The target, a VOC family protein: MGERTSYTPGTFCWVDLVSADQGAAKRFYTSLFGWDYEDLPLGERTFYSVAQVDAQPVAAIVPLPDPSVPPHWNCYVSVEDANAAAARAHELGATVVLPAGDVGDSGRLAVIQDPQGALLSVWQPGEHFGAALVNGPGLLSWNDLLSPDVEASAAFYRELFAWTIEEIPEAQGQYWSIANDGNLNGGLMPMPPGGHPAWNLYFGVEDAEAAITRAAELGAETLMGPTPVPSGRFAVLRDPENAVFSVVDGQFDP

The starting binder, a 117-residue nanobody numbered sequentially rather than by an antibody scheme: QVQLQESGGGLVQPGGSLRLSCAASGFTLSRYIMRWYRQAPGEEREFVAFILWGGPVYNYADSVKGRFTISRDNGKNTLYLQMNSLKPEDTAVYFCVASVTRETQSWGQGTQVTVSS

Predicted complex (target, then binder):
Amino acid sequence: MGERTSYTPGTFCWVDLVSADQGAAKRFYTSLFGWDYEDLPLGERTFYSVAQVDAQPVAAIVPLPDPSVPPHWNCYVSVEDANAAAARAHELGATVVLPAGDVGDSGRLAVIQDPQGALLSVWQPGEHFGAALVNGPGLLSWNDLLSPDVEASAAFYRELFAWTIEEIPEAQGQYWSIANDGNLNGGLMPMPPGGHPAWNLYFGVEDAEAAITRAAELGAETLMGPTPVPSGRFAVLRDPENAVFSVVDGQFDP
Amino acid sequence: QVQLQESGGGLVQPGGSLRLSCAASGFTLSRYIMRWYRQAPGEEREFVAFILWGGPVYNYADSVKGRFTISRDNGKNTLYLQMNSLKPEDTAVYFCVASVTRETQSWGQGTQVTVSS
Repeated sequence: MGERTSYTPGTFCWVDLVSADQGAAKRFYTSLFGWDYEDLPLGERTFYSVAQVDAQPVAAIVPLPDPSVPPHWNCYVSVEDANAAAARAHELGATVVLPAGDVGDSGRLAVIQDPQGALLSVWQPGEHFGAALVNGPGLLSWNDLLSPDVEASAAFYRELFAWTIEEIPEAQGQYWSIANDGNLNGGLMPMPPGGHPAWNLYFGVEDAEAAITRAAELGAETLMGPTPVPSGRFAVLRDPENAVFSVVDGQFDP
Repeated sequence: QVQLQESGGGLVQPGGSLRLSCAASGFTLSRYIMRWYRQAPGEEREFVAFILWGGPVYNYADSVKGRFTISRDNGKNTLYLQMNSLKPEDTAVYFCVASVTRETQSWGQGTQVTVSS
């Protein structure tokens, strides 16, 4: 489990879920991850529910902005200037889904859809820098891009964030590493048949099989796994509102 | 500064087992690509296995699949290679490697494994 007090620009820093039934979503993720919540007002009857572990912010759950938007998890990358990042993304062929704007004193947000179709949020920190705890049970632990055109996605993100993106030769066309300022920052892989372009996030759990069983009892569906890996097991899940997320058990780094 | 030190090599008969260790210092094992390579006399070094947390992809060389297992212990900041059903063809110096990019590789000194009747 790792503590964070800031994020270098270009580093994944936060995740949140847009949910049609926020109360049910909060109960579901509490059962899996043991989250507590602090509700921050967004409007008269709407809240941004900040998930907490040890009273530290780790993720959030928020109502859908529009009933036509399907529930989904959003991944956030820290940037120095949200307006500049959105403008640069547009120049590089992305669609700006949400123009850069203030989120109170917390920071500035823009949302893009990359040229291959994956949504990504860029975050200019104010008082809120991102997740204070990572890499453990109930905590964000990794981000992978699923892309229909790995080389085109790599070219876009190299230009947007100055990431170093390299094929791992031993993975034989199945995985590319992403480094930001000399530190690993996620991965990039070909989209599986029948999949969708997306940034896929991984939450830590103590036991992937137990998490799968518990999630199924609560109305979730397992899309893949549990699949053994050298460090543990992982699984891909769909929550009761069809939002996709992954879990991983085993040993966690700080 | 990243430093890696391999140990656990030695002489073993065919069909035997060894466990190699790679103690890491100067870094936390978070999000490094960790690899084992081996090099037999007069040959080029050969990939054996790698581990990357957070990715769906990890691999073993075909020659060692089912016999070798890569693992790590975060409490000891140590990478392992469990080698079972050893063959004379596994005779080599074994190296552990830590990297983030191709340009940032750190190599250990190596440990000799000899499989001989």

All structures and outcomes here were computed, and none was measured. In the starting model, the binder's CDR2 lay across a largely nonpolar surface formed by target Trp142, Ile168, Tyr175, Val229, Pro230 and Phe234. Binder Arg35, Tyr37 and Phe47 surrounded target Glu170, while binder Arg72 and Asn74 met target Asp253. CDR3 reached target Thr164, Glu166, Asn183 and Leu184. This binder was the first working design, and every replacement below was made in the nanobody.

The Arg31Tyr mutant was predicted to bind about as well as the working design. The CDR1 arginine had only grazed target Leu184, whereas tyrosine hydrogen-bonded to target Asn135 and rested against Asp253. The added contacts brought no evident benefit, and arginine stayed.

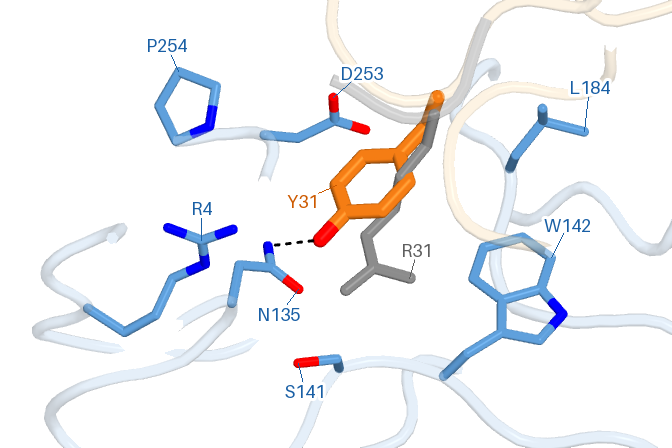
Arg31Tyr near target Asn135, Leu184 and Asp253, with the old side chain gray, the new one orange and target residues blue. In every panel, a dashed line is a polar contact in that particular model; the text counts only contacts that most of the models share.

Arg35Lys+Val57Glu seemed, in the model, to hurt binding badly. Arg35 had formed a salt bridge with target Glu170, and Val57 had leaned on target Tyr175, but the mutant could not be placed reliably. The shorter lysine may have bridged poorly, or glutamate may have suited an aromatic neighbor badly. Neither was kept.

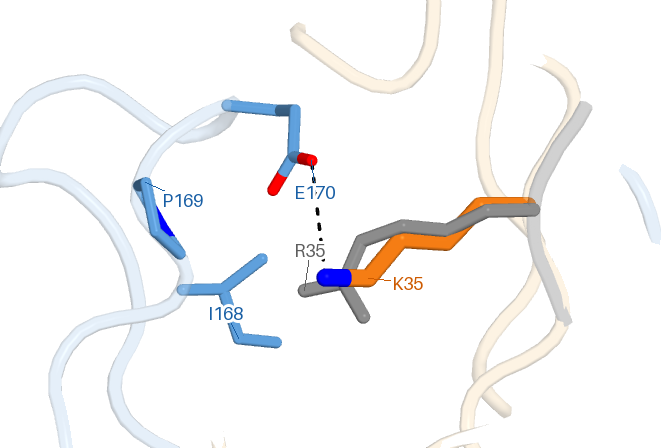
Arg35Lys beside target Ile168, Pro169 and Glu170.

With Tyr58Phe, recognition of the target was expected to improve, and this mutant became the working design. The CDR2 tyrosine had hydrogen-bonded to the backbone of target Pro228 and lain against Val229 and Pro230. Phenylalanine kept only the packing, suggesting that the ring mattered more than its hydroxyl, which costs energy to strip of water.

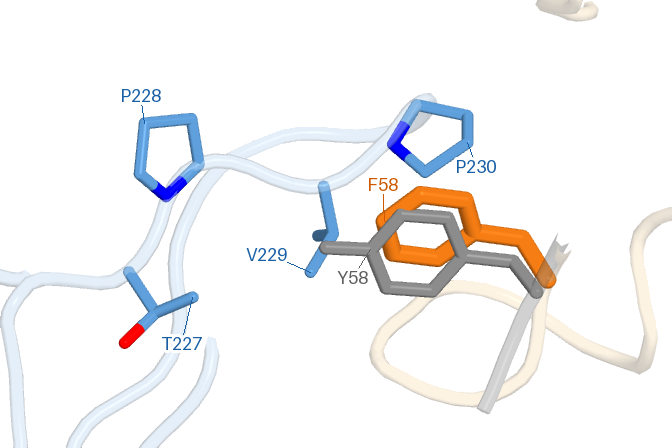
Tyr58Phe beside target Pro228, Val229 and Pro230.

Gly54Pro was a probable improvement in the model and was carried forward. Glycine's backbone hydrogen bond to target Ser231 gave way to proline packing against target Trp142. Binder Trp53 left target Ser141 and Trp142, and binder Leu52 left target Leu184. Proline may have repaid these losses by stiffening CDR2 and offering the target's indole ring a nonpolar partner.

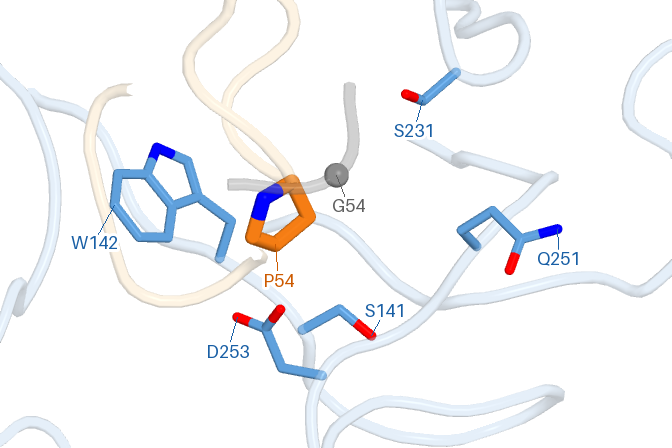
Gly54Pro near target Ser141, Trp142 and Ser231.

For Thr28Ile+Val57Ser+Arg102Leu, the computed verdict was an equivalent binder, and the working design stood. Position 28 still touched target Pro254, and position 57 still touched target Tyr175, now joined by binder Pro56. Leu102 added contact with target Pro169 and kept arginine's packing and backbone hydrogen bond to Glu166. A main-chain bond can survive a change of side chain, which may explain the tolerance there.

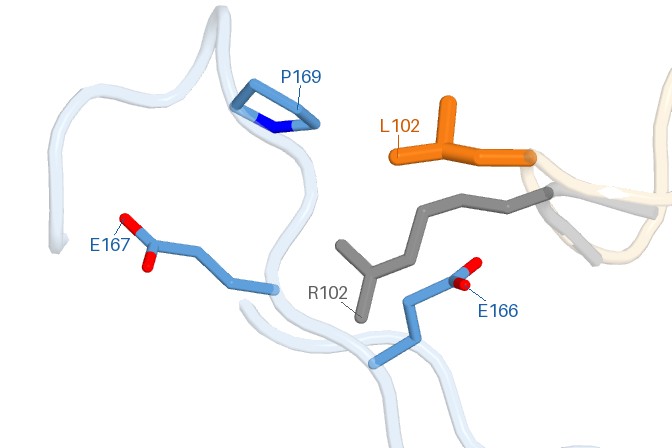
Arg102Leu beside target Glu166, Glu167 and Pro169.

Leu52Tyr+Thr101His sent predicted binding far below that of the working design and was dropped. Leu52 had sat against target Trp142 and Tyr175, and Thr101 against target Thr164. No dependable arrangement of the complex emerged. Both new side chains were larger, so crowding was plausible at either position.

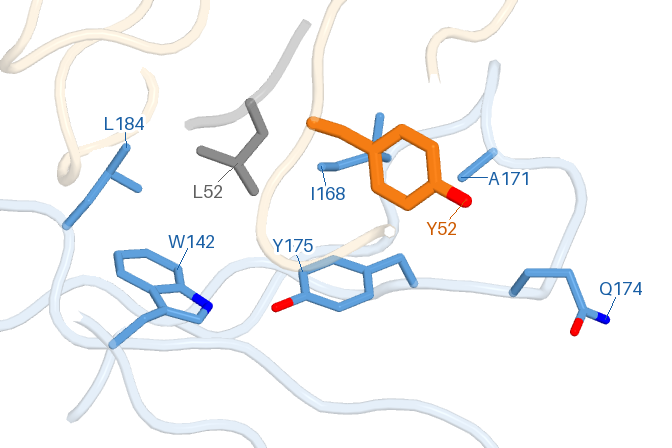
Leu52Tyr, laid onto the earlier design's pose, near target Trp142, Ile168 and Tyr175.

The Trp53Asn+Gly55Ala+Arg102Lys mutant probably bound better, according to the model, and became the working design. Trp53 had packed against target Val229, Gly232, Val248 and Gln251. Asparagine instead touched and hydrogen-bonded to target Ser231, keeping the bond to the Gln251 backbone. Ala55 settled against target Trp142, which glycine had only brushed, while binder Leu52 lost that contact. Lys102 held target Glu166 as arginine had. The gain could not be assigned to any single replacement.

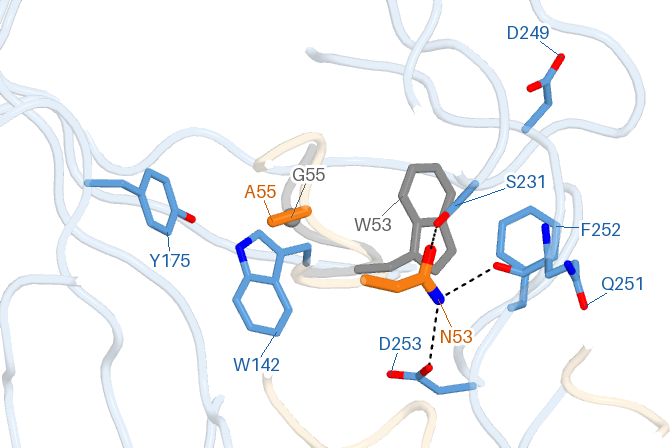
Trp53Asn and Gly55Ala near target Trp142, Tyr175, Ser231 and Gln251.

Thr104Asn appeared neutral for predicted binding and was not retained. Neither side chain made lasting contact with the target, so little change was to be expected from this CDR3 position.

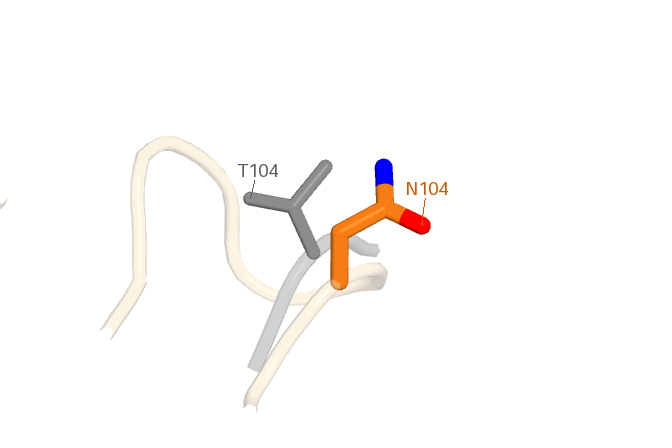
Thr104Asn, with no target residue close enough to be drawn.

With Phe50Tyr, recognition was predicted to deteriorate sharply, and phenylalanine stayed. Its ring had packed against target Ile168, Glu170 and Ala171. Tyrosine lost Ala171, although binder Arg72 gained a salt bridge with target Asp253. The extra hydroxyl may have fitted poorly in this close-packed spot.

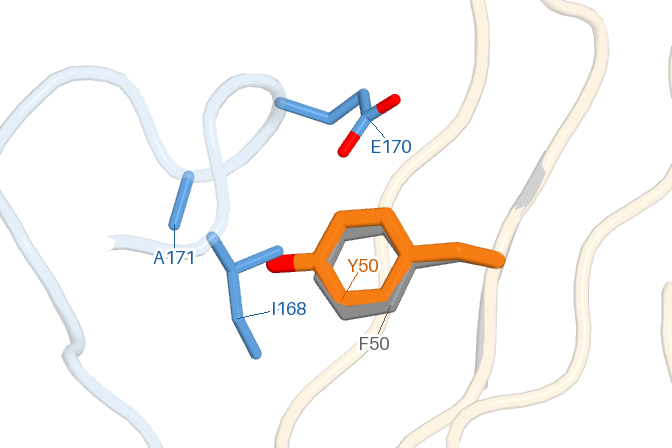
Phe50Tyr against target Ile168, Glu170 and Ala171.

Asn53Ile+Phe58Leu was modelled as a severe impairment and was discarded. Isoleucine lost asparagine's hydrogen bonds to target Ser231 and Gln251 and merely skimmed Leu184 and Asp253. Leu58 kept target Val229 but lost Pro230, as did binder Ile51 and Ile70. Binder Ser30 also lost its hydrogen bond to target Asp253. Polar and nonpolar contacts failed together, leaving the cause unresolved.

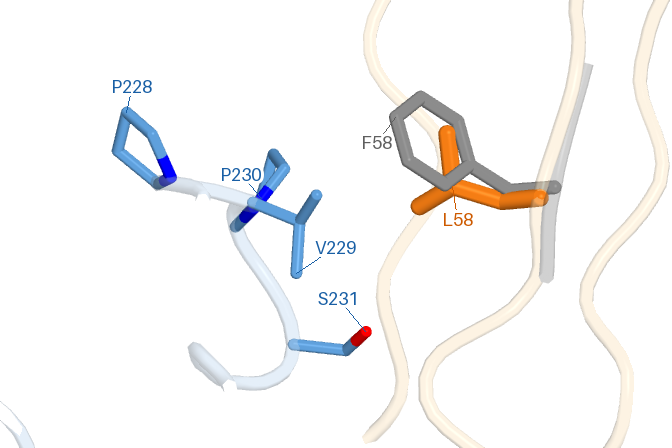
Phe58Leu near target Val229, Pro230 and Ser231.

For Tyr32Met+Asn53Asp, the computed verdict was an improved binder, which became the working design. Position 32 remained at the fringe of target Leu184. Asp53 kept the hydrogen bond to target Ser231 but gave up asparagine's packing there and its bond to Gln251. Target Asp253 gained packing from binder Ser30 and a salt bridge from binder Arg72, while binder Thr28 left target Pro254. Aspartate accepts hydrogen bonds well, but neither replacement was tested alone.

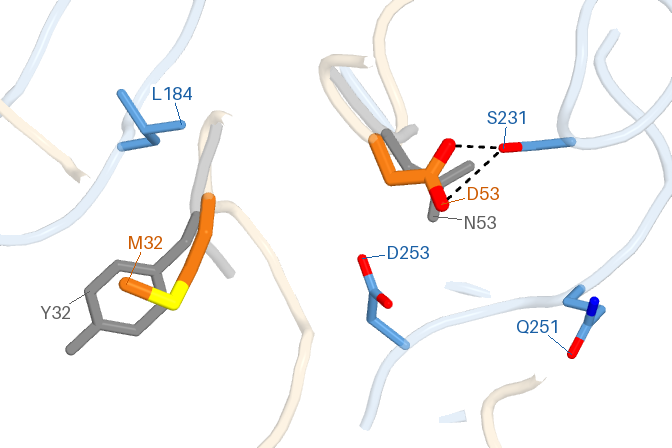
Asn53Asp and Tyr32Met near target Leu184, Ser231, Gln251 and Asp253.

Phe58Leu on its own lowered predicted binding greatly and was rejected. Leucine touched target Pro230 but lost Val229, and new contact between binder Pro56 and target Tyr175 did not compensate. In both mutants containing it, Leu58 covered only part of the Val229–Pro230 surface, suggesting that a broad ring was needed to span it.

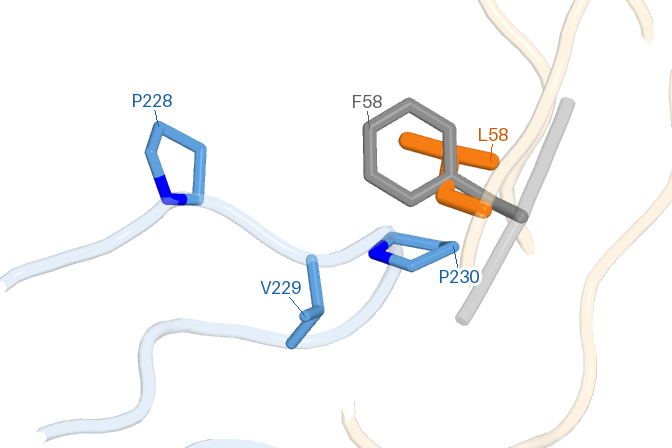
Phe58Leu beside target Pro228, Val229 and Pro230.

The Ile51His mutant was expected to bind about equally well, so isoleucine remained. Histidine kept the contact with target Pro230 and extended to Ser231, while binder Leu52 picked up target Ile168. The position apparently accepted a more polar side chain without profiting from it.

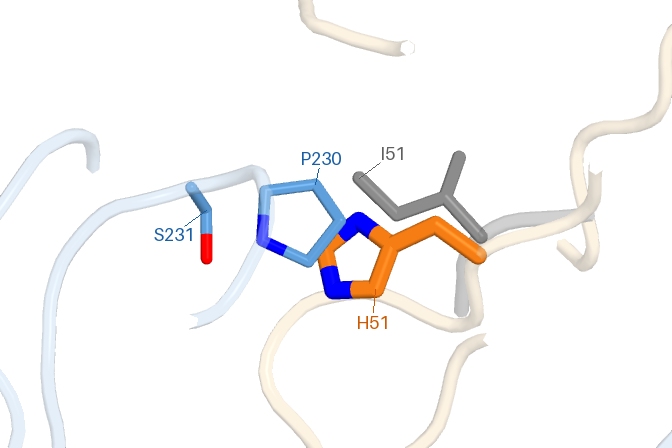
Ile51His beside target Pro230 and Ser231.

Phe50Glu seemed very damaging to computed binding and was not kept. The model found no convincing placement for the binder. The replacement removed the ring that had covered target Ile168, Glu170 and Ala171, and it may also have put a repelling negative charge beside Glu170.

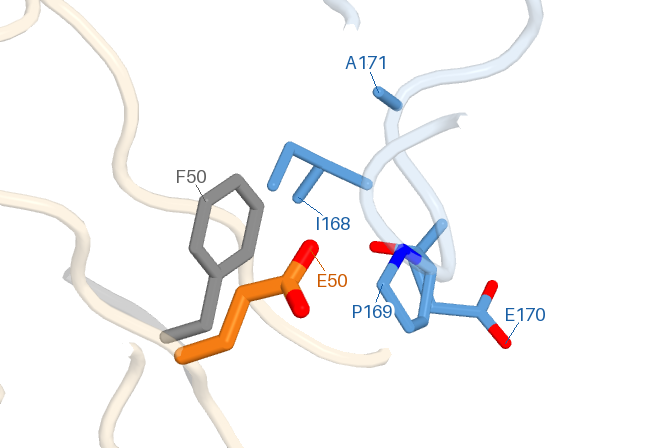
Phe50Glu near target Ile168, Glu170 and Ala171.

When Phe50Tyr was tried again, on the newer working design, recognition was predicted to deteriorate, and phenylalanine was retained. This time tyrosine preserved the packing against target Ile168, Glu170 and Ala171, so lost contacts did not explain the decline. A cost for burying the hydroxyl would fit both tyrosine results.

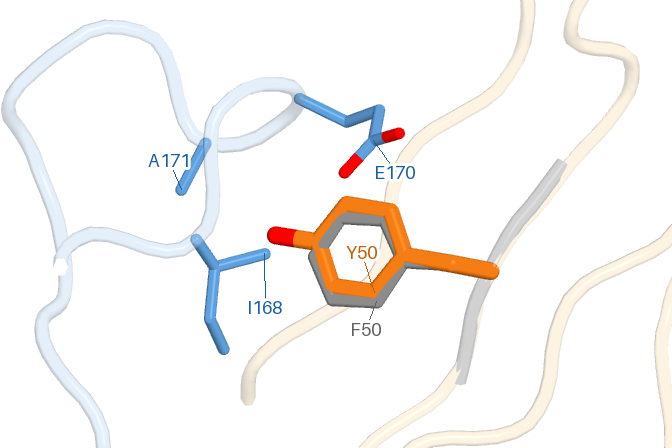
Phe50Tyr against target Ile168, Glu170 and Ala171.

Val100Leu was a large impairment in the model and was set aside. Leucine kept valine's contacts with target Asn183 and Leu184 and added Gly182, while binder Thr101 gained target Glu166. These contacts gave no reason for the loss, though the longer side chain may have strained CDR3.

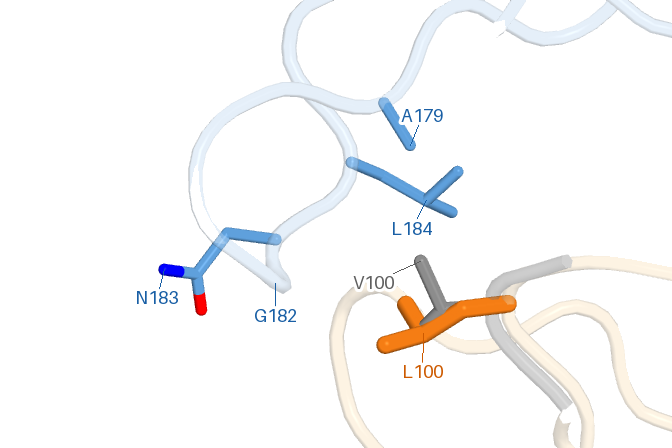
Val100Leu beside target Gly182, Asn183 and Leu184.

For Leu29Ser+Met32Tyr, the computed verdict was a better binder, and both replacements were adopted. Leu29 had made no persistent contact, whereas serine hydrogen-bonded to target Asn183. The restored Tyr32, like methionine, only grazed target Leu184. Binder Arg31 gained packing on target Leu184, Pro54 on target Val248, and Leu52 on target Trp142 in place of Tyr175. Binder Ser30 left target Asp253, and Arg72 lost its backbone bond to target Gln251. The serine bond may have helped, but its effect was not isolated.

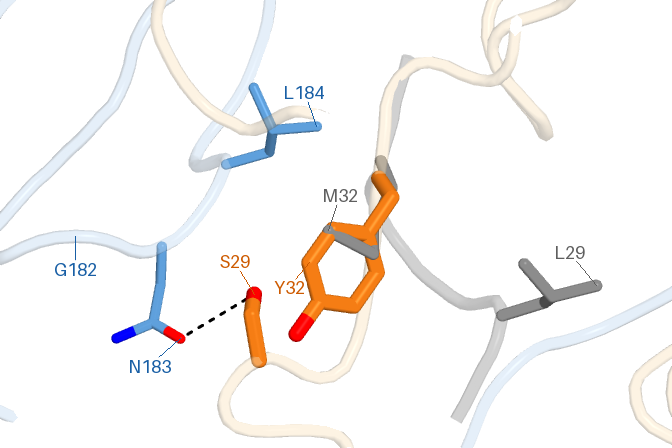
Leu29Ser and Met32Tyr near target Gly182, Asn183 and Leu184, with the old binder laid onto the new pose.

This mutant was the best design overall. It differed from the start by Leu29Ser+Trp53Asp+Gly54Pro+Gly55Ala+Tyr58Phe+Arg102Lys and was predicted to bind far better, with a confidently modelled interface.

Its sequence: QVQLQESGGGLVQPGGSLRLSCAASGFTSSRYIMRWYRQAPGEEREFVAFILDPAPVFNYADSVKGRFTISRDNGKNTLYLQMNSLKPEDTAVYFCVASVTKETQSWGQGTQVTVSS

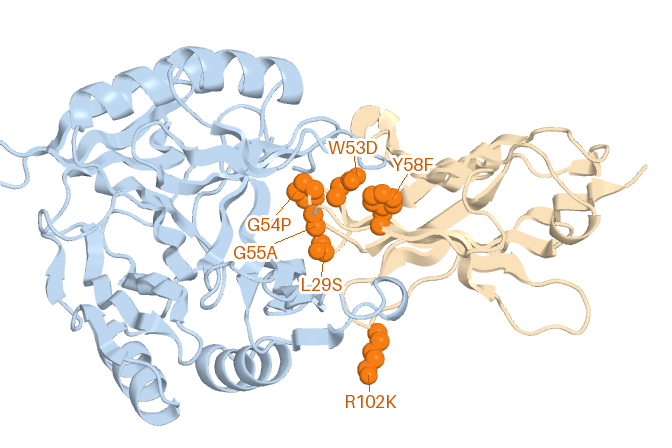
The final complex, with the target pale blue, the binder pale orange and side chains that differ from the start as orange spheres.

Against this target, the predictions favored phenylalanine at binder position 50, over target Ile168, Glu170 and Ala171, and at position 58, across target Val229 and Pro230. They favored proline at 54, against target Trp142, and compact valine at 100, beside target Asn183 and Leu184. Ala55 against target Trp142, a small hydrogen-bonding residue at 53 facing target Ser231, and Ser29 facing target Asn183 each arrived as part of a favorable combination. The final model also paired binder Arg35 with target Glu170, and binder Arg31 and Arg72 with target Asp253. Positions 31, 51 and 104 tolerated the alternatives tried.

The predictions disfavored a hydroxyl or negative charge at 50, leucine at 58 or 100, and the pairs Arg35Lys+Val57Glu and Leu52Tyr+Thr101His. Extra contacts alone did not reliably help, and the models generally preferred side chains whose size and polarity matched the surface they faced.